Student: The target, a SnoaL-like domain-containing protein from Pseudomonadota, has a site where oily and aromatic side chains lie among charged ones. How can a nanobody cover the oily surface without stripping water from charges it cannot pair?

The target sequence is: MNNAKQLLFAYLESIRDPRAAGALFADDGVLELPYLKSLGIDGRAQGPKAIEGFIASLLAKVPDFAFRNVRLLIETPEQVFAEYEVEALVPSTGKIYRQLYAGRLVARDGKILLLREALDTMAAAHAFSTAQPN

The starting nanobody is: EVQLVESGGGVVQPGGSLRLSCAASGFTFSSYDMSWVRQAPGKGPEWVSSIQADDGRTLYADSVKGRFTISRDNSKNTLYLQMNSLRPEDTALYYCAKEGKLYPGIDYSSQGTLVTVSS

Predicted complex (target, then binder):
């Protein structure tokens, strides 16, 4: 049975396989990025199939999306808090998406119950927008 | 105000076809990636298909690949889902969703249209 640390690494390593990443979540498990609300996005997906769709949409826009530089900062058997990074081209804008995520993962019965991520919304808005900033 | 209104659901026998429509208003439809999502009774939401705004690329869940076709008509602000070879497991509330423009993601905010596949 995977603990919270094992589940986090499995999620990060499988991000390029949306079905595999989604399958790590409990049926009532949630992926949420609450700070995306400032960008007009709810940022929440519940259940493996919704999470697969979220990740598939991400990979369609950022084909080389992959996590690196994982730093576990706080760890228990049931929860981890970590930081991890992305640096990848967004082909539609020609810009590099450079991001530092902070994620809290709650495990239950060998599945992810919650993965809640914070991110720099300005970095996201810049990388995914084709408009030039004034 | 963003509005997405689905239509075209109904009762159909296994092997039948339906075409769902999603009328969009309150945003620049042509600038946003769009998705279809379904939710069967007593189950969580399931992503079905997406279509990209910039190049029209389509994505499908494995469960519907080869049977469903997503499309859009930007002149009518309308998203479509052509569903062929329907099976009882396709029975669900189907709804369309606007994807995030400034970050990838699906925004689940519509009422949906019910599809029932039964003999």
């Amino acid at each position: 049975m995977n603990n919270a640390k094992q589940l986090l690494f499995a999620y990060l390593e499988s991000i390029r396989d949306p079905r595999a990443a989604g399958a790590l979540f409990a049926d009532d498990g949630v992926l949420e990025l609450p700070y995306l609300k400032s960008l007009g996005i709810d940022g929440r997906a519940q259940g493996p199939k919704a999470i697969e769709g979220f990740i598939a949409s991400l990979l369609a826009k950022v084909p080389d999306f992959a996590f690196r530089n994982v730093r576990l900062l706080i760890e228990t058997p049931e929860q981890v808090f970590a930081e991890y990074e992305v640096e990848a081209l967004v082909p539609s804008t020609g810009k590099i998406y450079r991001q530092l995520y902070a994620g809290r993962l709650v495990a239950r019965d060998g599945k992810i119950l919650l993965l809640r991520e914070a991110l720099d919304t300005m970095a996201a808005a810049h990388a995914f927008s084709t408009a030039q900033p004034n | 105000e963003v509005q997405l209104v689905e239509s075209g659901g109904g009762v159909v026998q296994p092997g039948g076809s339906l075409r769902l429509s999603c009328a969009a208003s309150g945003f620049t439809f042509s600038s946003y990636d769009m998705s279809w999502v379904r939710q069967a009774p007593g189950k969580g939401p399931e992503w079905v298909s997406s279509i990209q705004a910039d190049d029209g690329r389509t994505l499908y869940a494995d469960s519907v690949k080869g049977r469903f076709t997503i499309s859009r008509d930007n002149s009518k602000n309308t998203l479509y889902l052509q569903m062929n070879s329907l099976r009882p497991e396709d029975t669900a509330l189907y709804y369309c969703a606007k994807e995030g423009k400034l970050y990838p993601g699906i925004d689940y905010s519509s009422q949906g249209t019910l599809v029932t596949v039964s003999s």

Tutor: It needs to match each patch with suitable chemistry. All the structures here are predictions, and each mutation's effect is inferred from how the modelled interface is rated, with nothing measured. Numbering runs sequentially along each chain, without an antibody scheme.

At the start, the binder's L102, Y103 and P104 lie against a largely hydrophobic patch. Its D33 and E99 form salt bridges with target K61, and its D62 pairs with target R19.

Student: What does L59V do in the binder?

Tutor: It is predicted to weaken binding. L59 only grazes target A56 and A60, yet with the shorter, beta-branched valine the binder cannot be placed reliably. Such light contacts do not explain the loss.

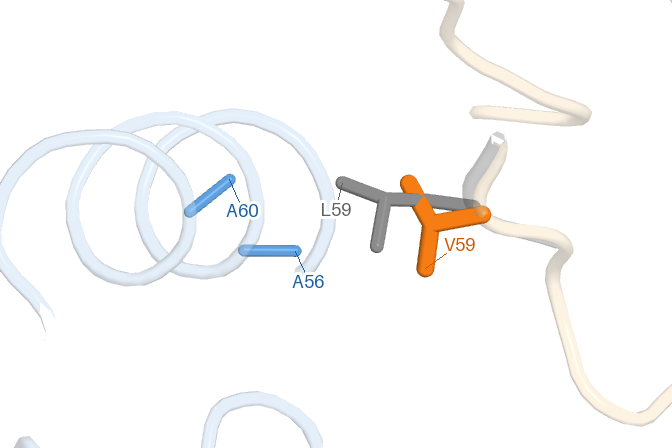
Binder mutation L59V near target A56 and A60, with the old side chain gray, the new one orange and target residues blue. Each close-up shows one of several predicted models, with close polar atoms joined by dashes; the description keeps to bonds found in a majority of the models.

Student: What about P104W?

Tutor: That design ranks worse than the start. The proline rests against target L58, K61 and F128, whereas tryptophan leaves the binding arrangement uncertain. Proline is compact and restricts the backbone, so a large indole may both crowd this spot and loosen the loop.

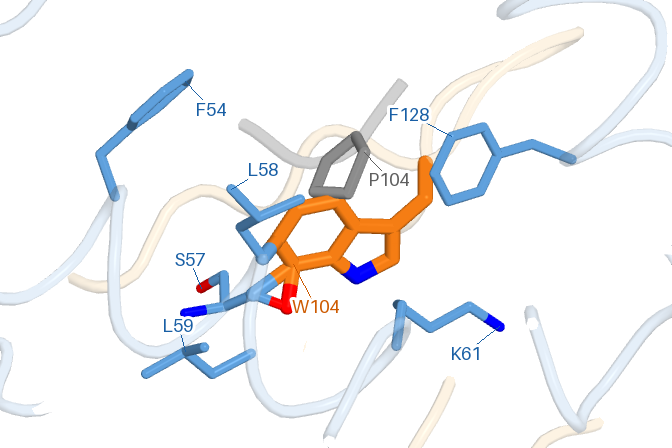
Binder mutation P104W among target F54, S57, L58, L59, K61 and F128.

Student: And R57I?

Tutor: Computed binding goes down. The arginine donates a hydrogen bond to the backbone of target A60. An isoleucine side chain has no donor, which may be why no dependable complex emerges.

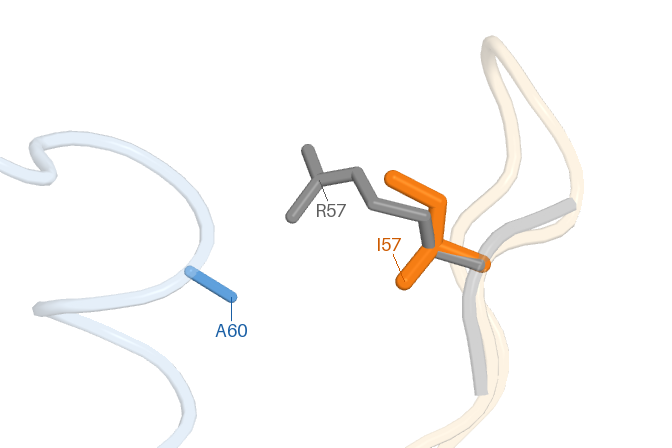
Binder mutation R57I beside target A60.

Student: How does Y103I fare?

Tutor: Predicted affinity falls. The tyrosine nestles among target L33, L36, Y97, L119, A124 and F128 and hydrogen-bonds to target Y101. With isoleucine, the binder's position is unresolved. Although still hydrophobic, the smaller side chain probably cannot span that pocket.

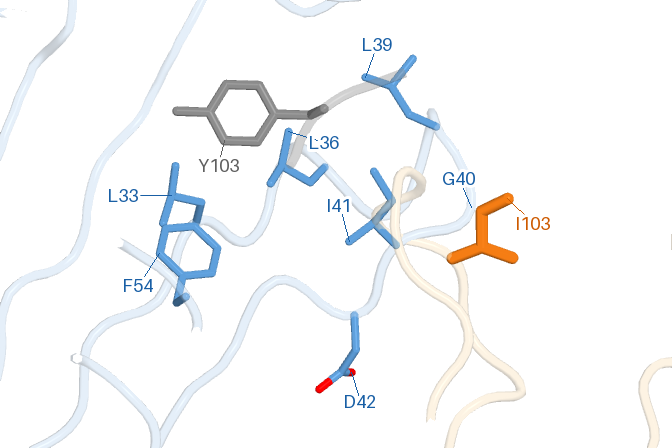
Binder mutation Y103I with target L33, L36, L39, I41 and F54 among the surrounding residues.

Student: What happens with G100D?

Tutor: It is inferior by the score, so the starting design remains the current lead. The glycine sits just within reach of target I41 and K61, and the aspartate design has no trustworthy placement. Added bulk, added charge or lost backbone freedom could each be responsible.

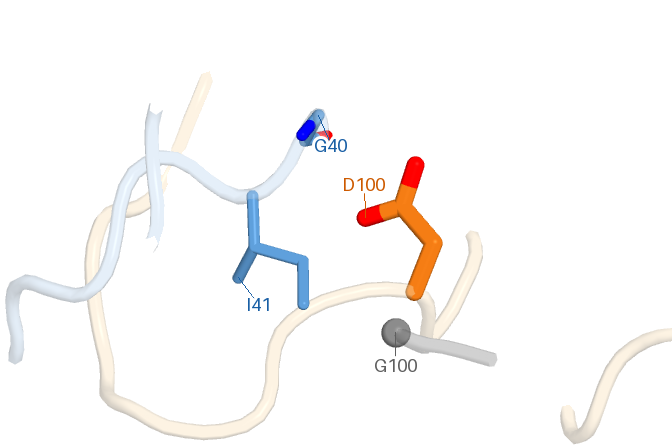
Binder mutation G100D near target G40 and I41.

Student: And Y108F, which removes a hydroxyl?

Tutor: Predicted affinity rises sharply, and this design becomes the current lead. The tyrosine brushes target R44 and A50, while phenylalanine has no consistent target contact. Elsewhere, binder I106 gains a backbone-to-backbone hydrogen bond with target D42, and binder D33 loses its packing against target K61. The benefit may therefore be indirect, through the way the loop settles.

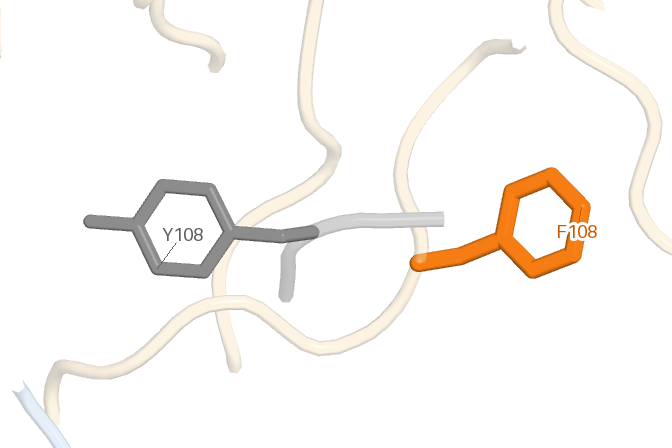
Binder mutation Y108F, with no target residue close enough to be drawn.

Student: With F108 in place, what does R57N do?

Tutor: It ranks far worse, and the complex is no longer well defined. Asparagine can donate hydrogen bonds, but may be too short to reach the backbone of target A60 as arginine does. Together with R57I, this suggests that the position needs both length and a donor.

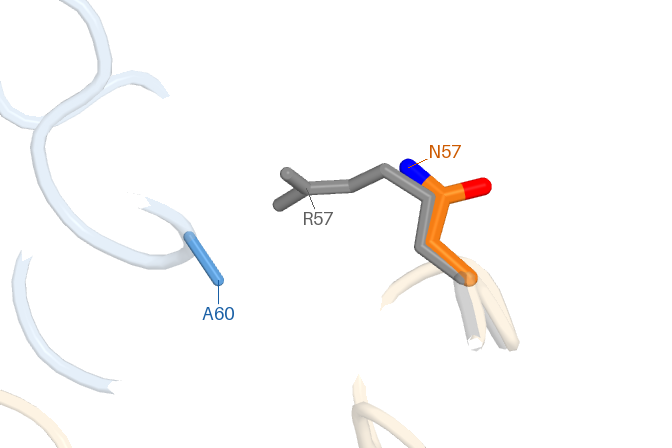
Binder mutation R57N beside target A60.

Student: What about E99M?

Tutor: Computed binding goes up a great deal, and M99 joins F108 in the current lead. The glutamate makes a hydrogen bond to target S57 and a salt bridge to target K61, whereas methionine merely skims S57. Contacts alone do not explain the gain. One possibility is that taking water away from the glutamate costs more than its bonds repay, especially as binder D33 already offers that lysine a partner.

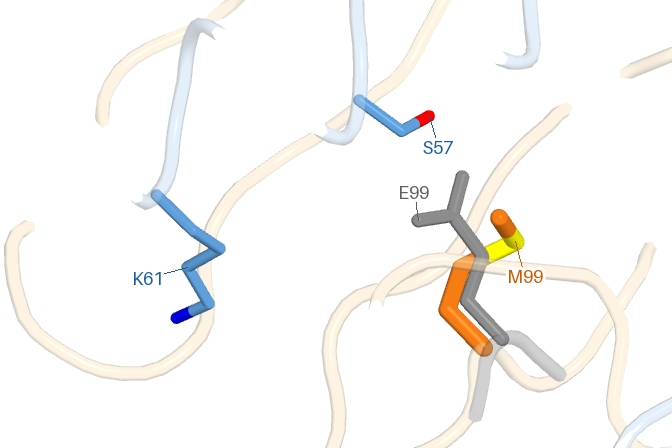
Binder mutation E99M near target S57 and K61.

Student: How does L102N compare?

Tutor: It is predicted to weaken binding greatly. Both side chains lie against target L39 and A125, so the neighbours stay while the chemistry changes. Those nonpolar side chains offer an amide no hydrogen bonds to replace the ones it makes with water, which probably explains the preference for leucine.

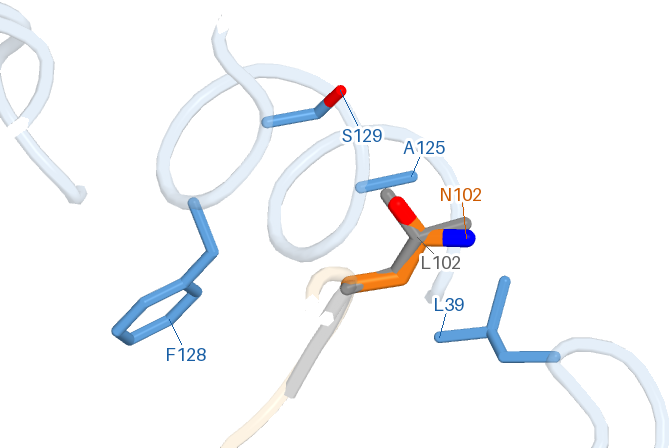
Binder mutation L102N among target L39, A125, F128 and S129.

Student: And Y103F?

Tutor: Predicted affinity is about unchanged, and the current lead keeps its tyrosine. Phenylalanine gives up the hydrogen bond to target Y101 and the contacts with target L33 and L119. It still meets target L36, A124 and F128, and adds F54. The hydroxyl thus seems dispensable when the ring remains.

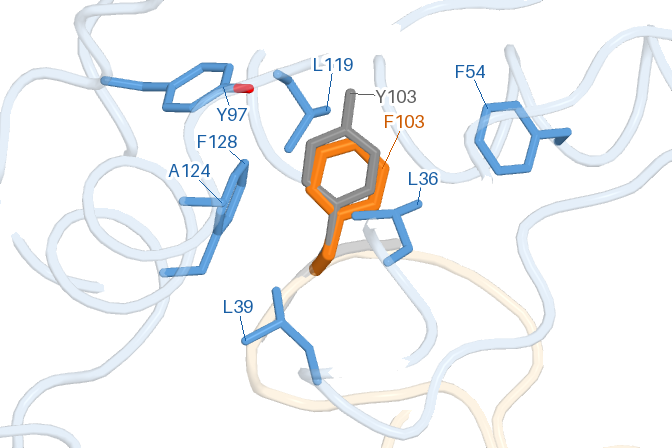
Binder mutation Y103F among target L36, L39, F54, Y97, L119, A124 and F128.

Student: What comes of I106L, a swap between isomers?

Tutor: The design ranks worse, so isoleucine stays. Either residue makes the backbone hydrogen bond with target D42, but with leucine, binder Y103 loses contact with target A124. Moving the side chain's branch may shift the loop enough to affect packing a few residues away.

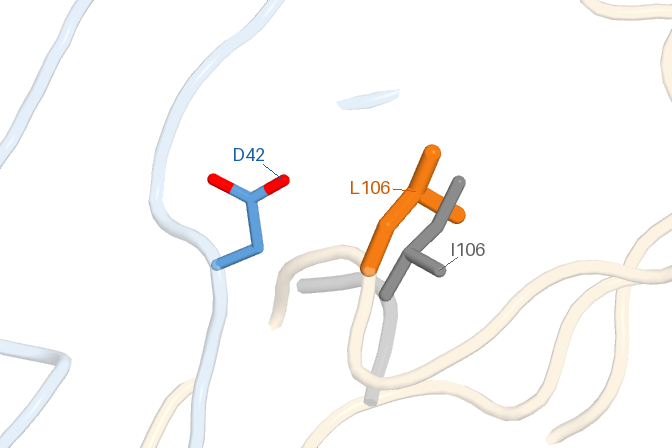
Binder mutation I106L beside target D42.

Student: What does Q52I do?

Tutor: It is predicted to strengthen binding, and I52 is carried into the current lead. In the preceding lead, the glutamine only lightly touches target A60 and K61. Isoleucine settles against A60, and a hydrocarbon side chain is plausibly a better match for alanine's methyl group than an amide is.

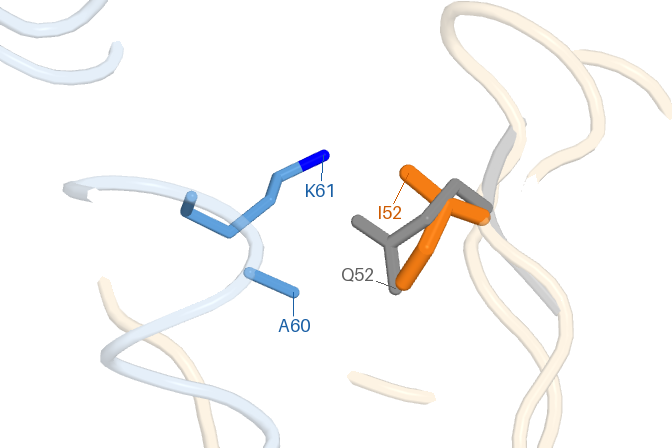
Binder mutation Q52I near target A60 and K61.

Student: How about G100K?

Tutor: Computed binding goes down steeply. Glycine makes only a glancing contact with target I41, and lysine yields no convincing docked arrangement. Since aspartate also does poorly here, the sign of the charge is unlikely to be the main problem.

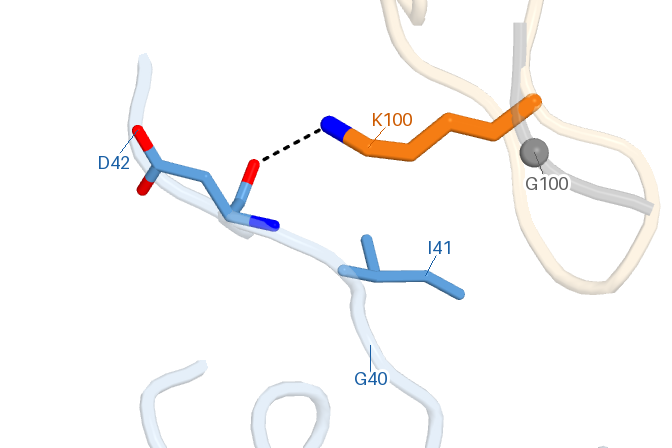
Binder mutation G100K near target G40, I41 and D42.

Student: What does Y103I do now that the binder carries I52, M99 and F108?

Tutor: It is far inferior by the score. Isoleucine retains target L36, A124 and F128, but loses L33, F54, Y97, L119 and the hydrogen bond to Y101. Binder P104 also loses its packing against target K61 and F128, and binder W47 loses a backbone hydrogen bond with target K49. New contacts, from binder R57 to target A60 and binder L102 to target F128, evidently do not compensate. Set beside the tolerated phenylalanine, this points to a need for an aromatic ring.

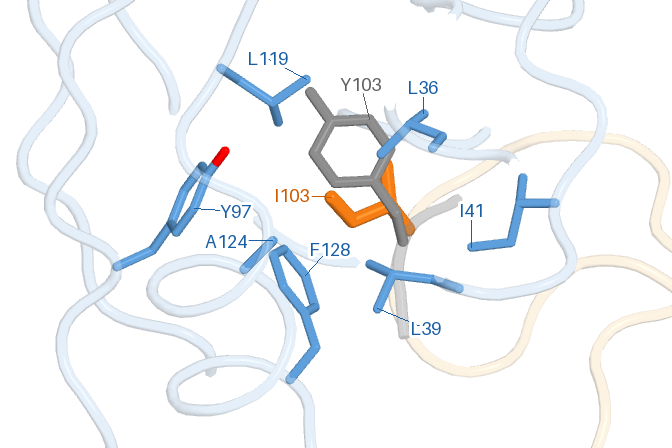
Binder mutation Y103I among target L36, L39, I41, Y97, L119, A124 and F128.

Student: And G100V?

Tutor: Predicted affinity falls a long way. Valine makes fuller contact with target I41 than glycine does, but binder L102 and Y103 lose target A125 and A124 respectively, and binder I106 loses its backbone bond with target D42. Acidic, basic and nonpolar replacements all do worse, so the loop probably needs glycine's small size or its unusual backbone angles.

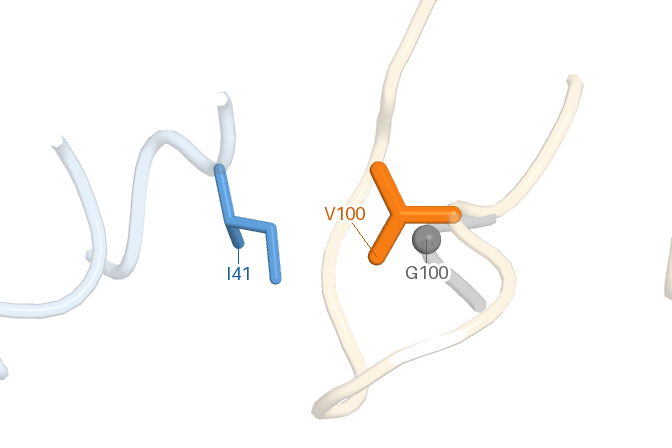
Binder mutation G100V beside target I41.

Student: Which design is best overall?

Tutor: The one combining Q52I, E99M and Y108F. It ranks far better than the start, and its interface is predicted with confidence.

Its sequence is: EVQLVESGGGVVQPGGSLRLSCAASGFTFSSYDMSWVRQAPGKGPEWVSSIIADDGRTLYADSVKGRFTISRDNSKNTLYLQMNSLRPEDTALYYCAKMGKLYPGIDFSSQGTLVTVSS

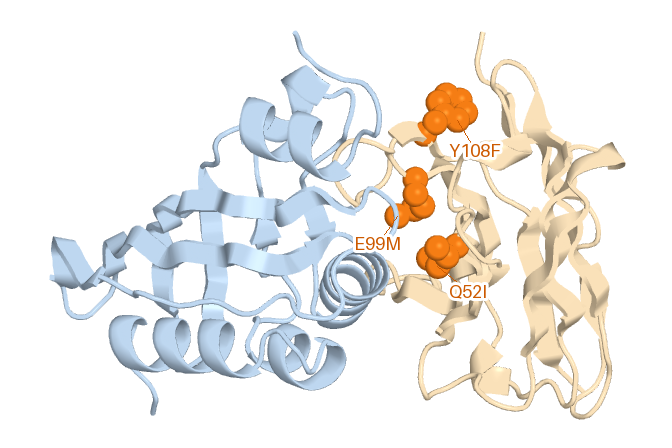
The whole final complex, with the target pale blue, the binder pale orange and the side chains changed by Q52I, E99M and Y108F as orange spheres.

Student: So what does this target want from a binder?

Tutor: The predictions favor a hydrophobic loop with an aromatic ring at binder position 103, either tyrosine or phenylalanine, in the pocket around target L36, A124 and F128. On either side they favor leucine at 102, against target L39 and A125, and a compact proline at 104, against target L58 and F128. The binder's G100, I106 and F108 appear to support that loop, with I106 bonding through its backbone to target D42.

Nearby, they favor nonpolar side chains at binder positions 52 and 99, and a long donor, arginine, at 57 to reach the backbone of target A60. In the best design, binder D33 and D54 pair with target K61, binder E46 with target K49, and binder D62 with target R19, while binder P45 and W47 make backbone bonds to target A50 and K49. Those binder positions are untested by mutation.

The changes to avoid, by these predictions, are adding a side chain at binder position 100, making 102 polar, removing the ring at 103, putting a bulky residue at 104, shortening 57 or 59, and moving the branch at 106.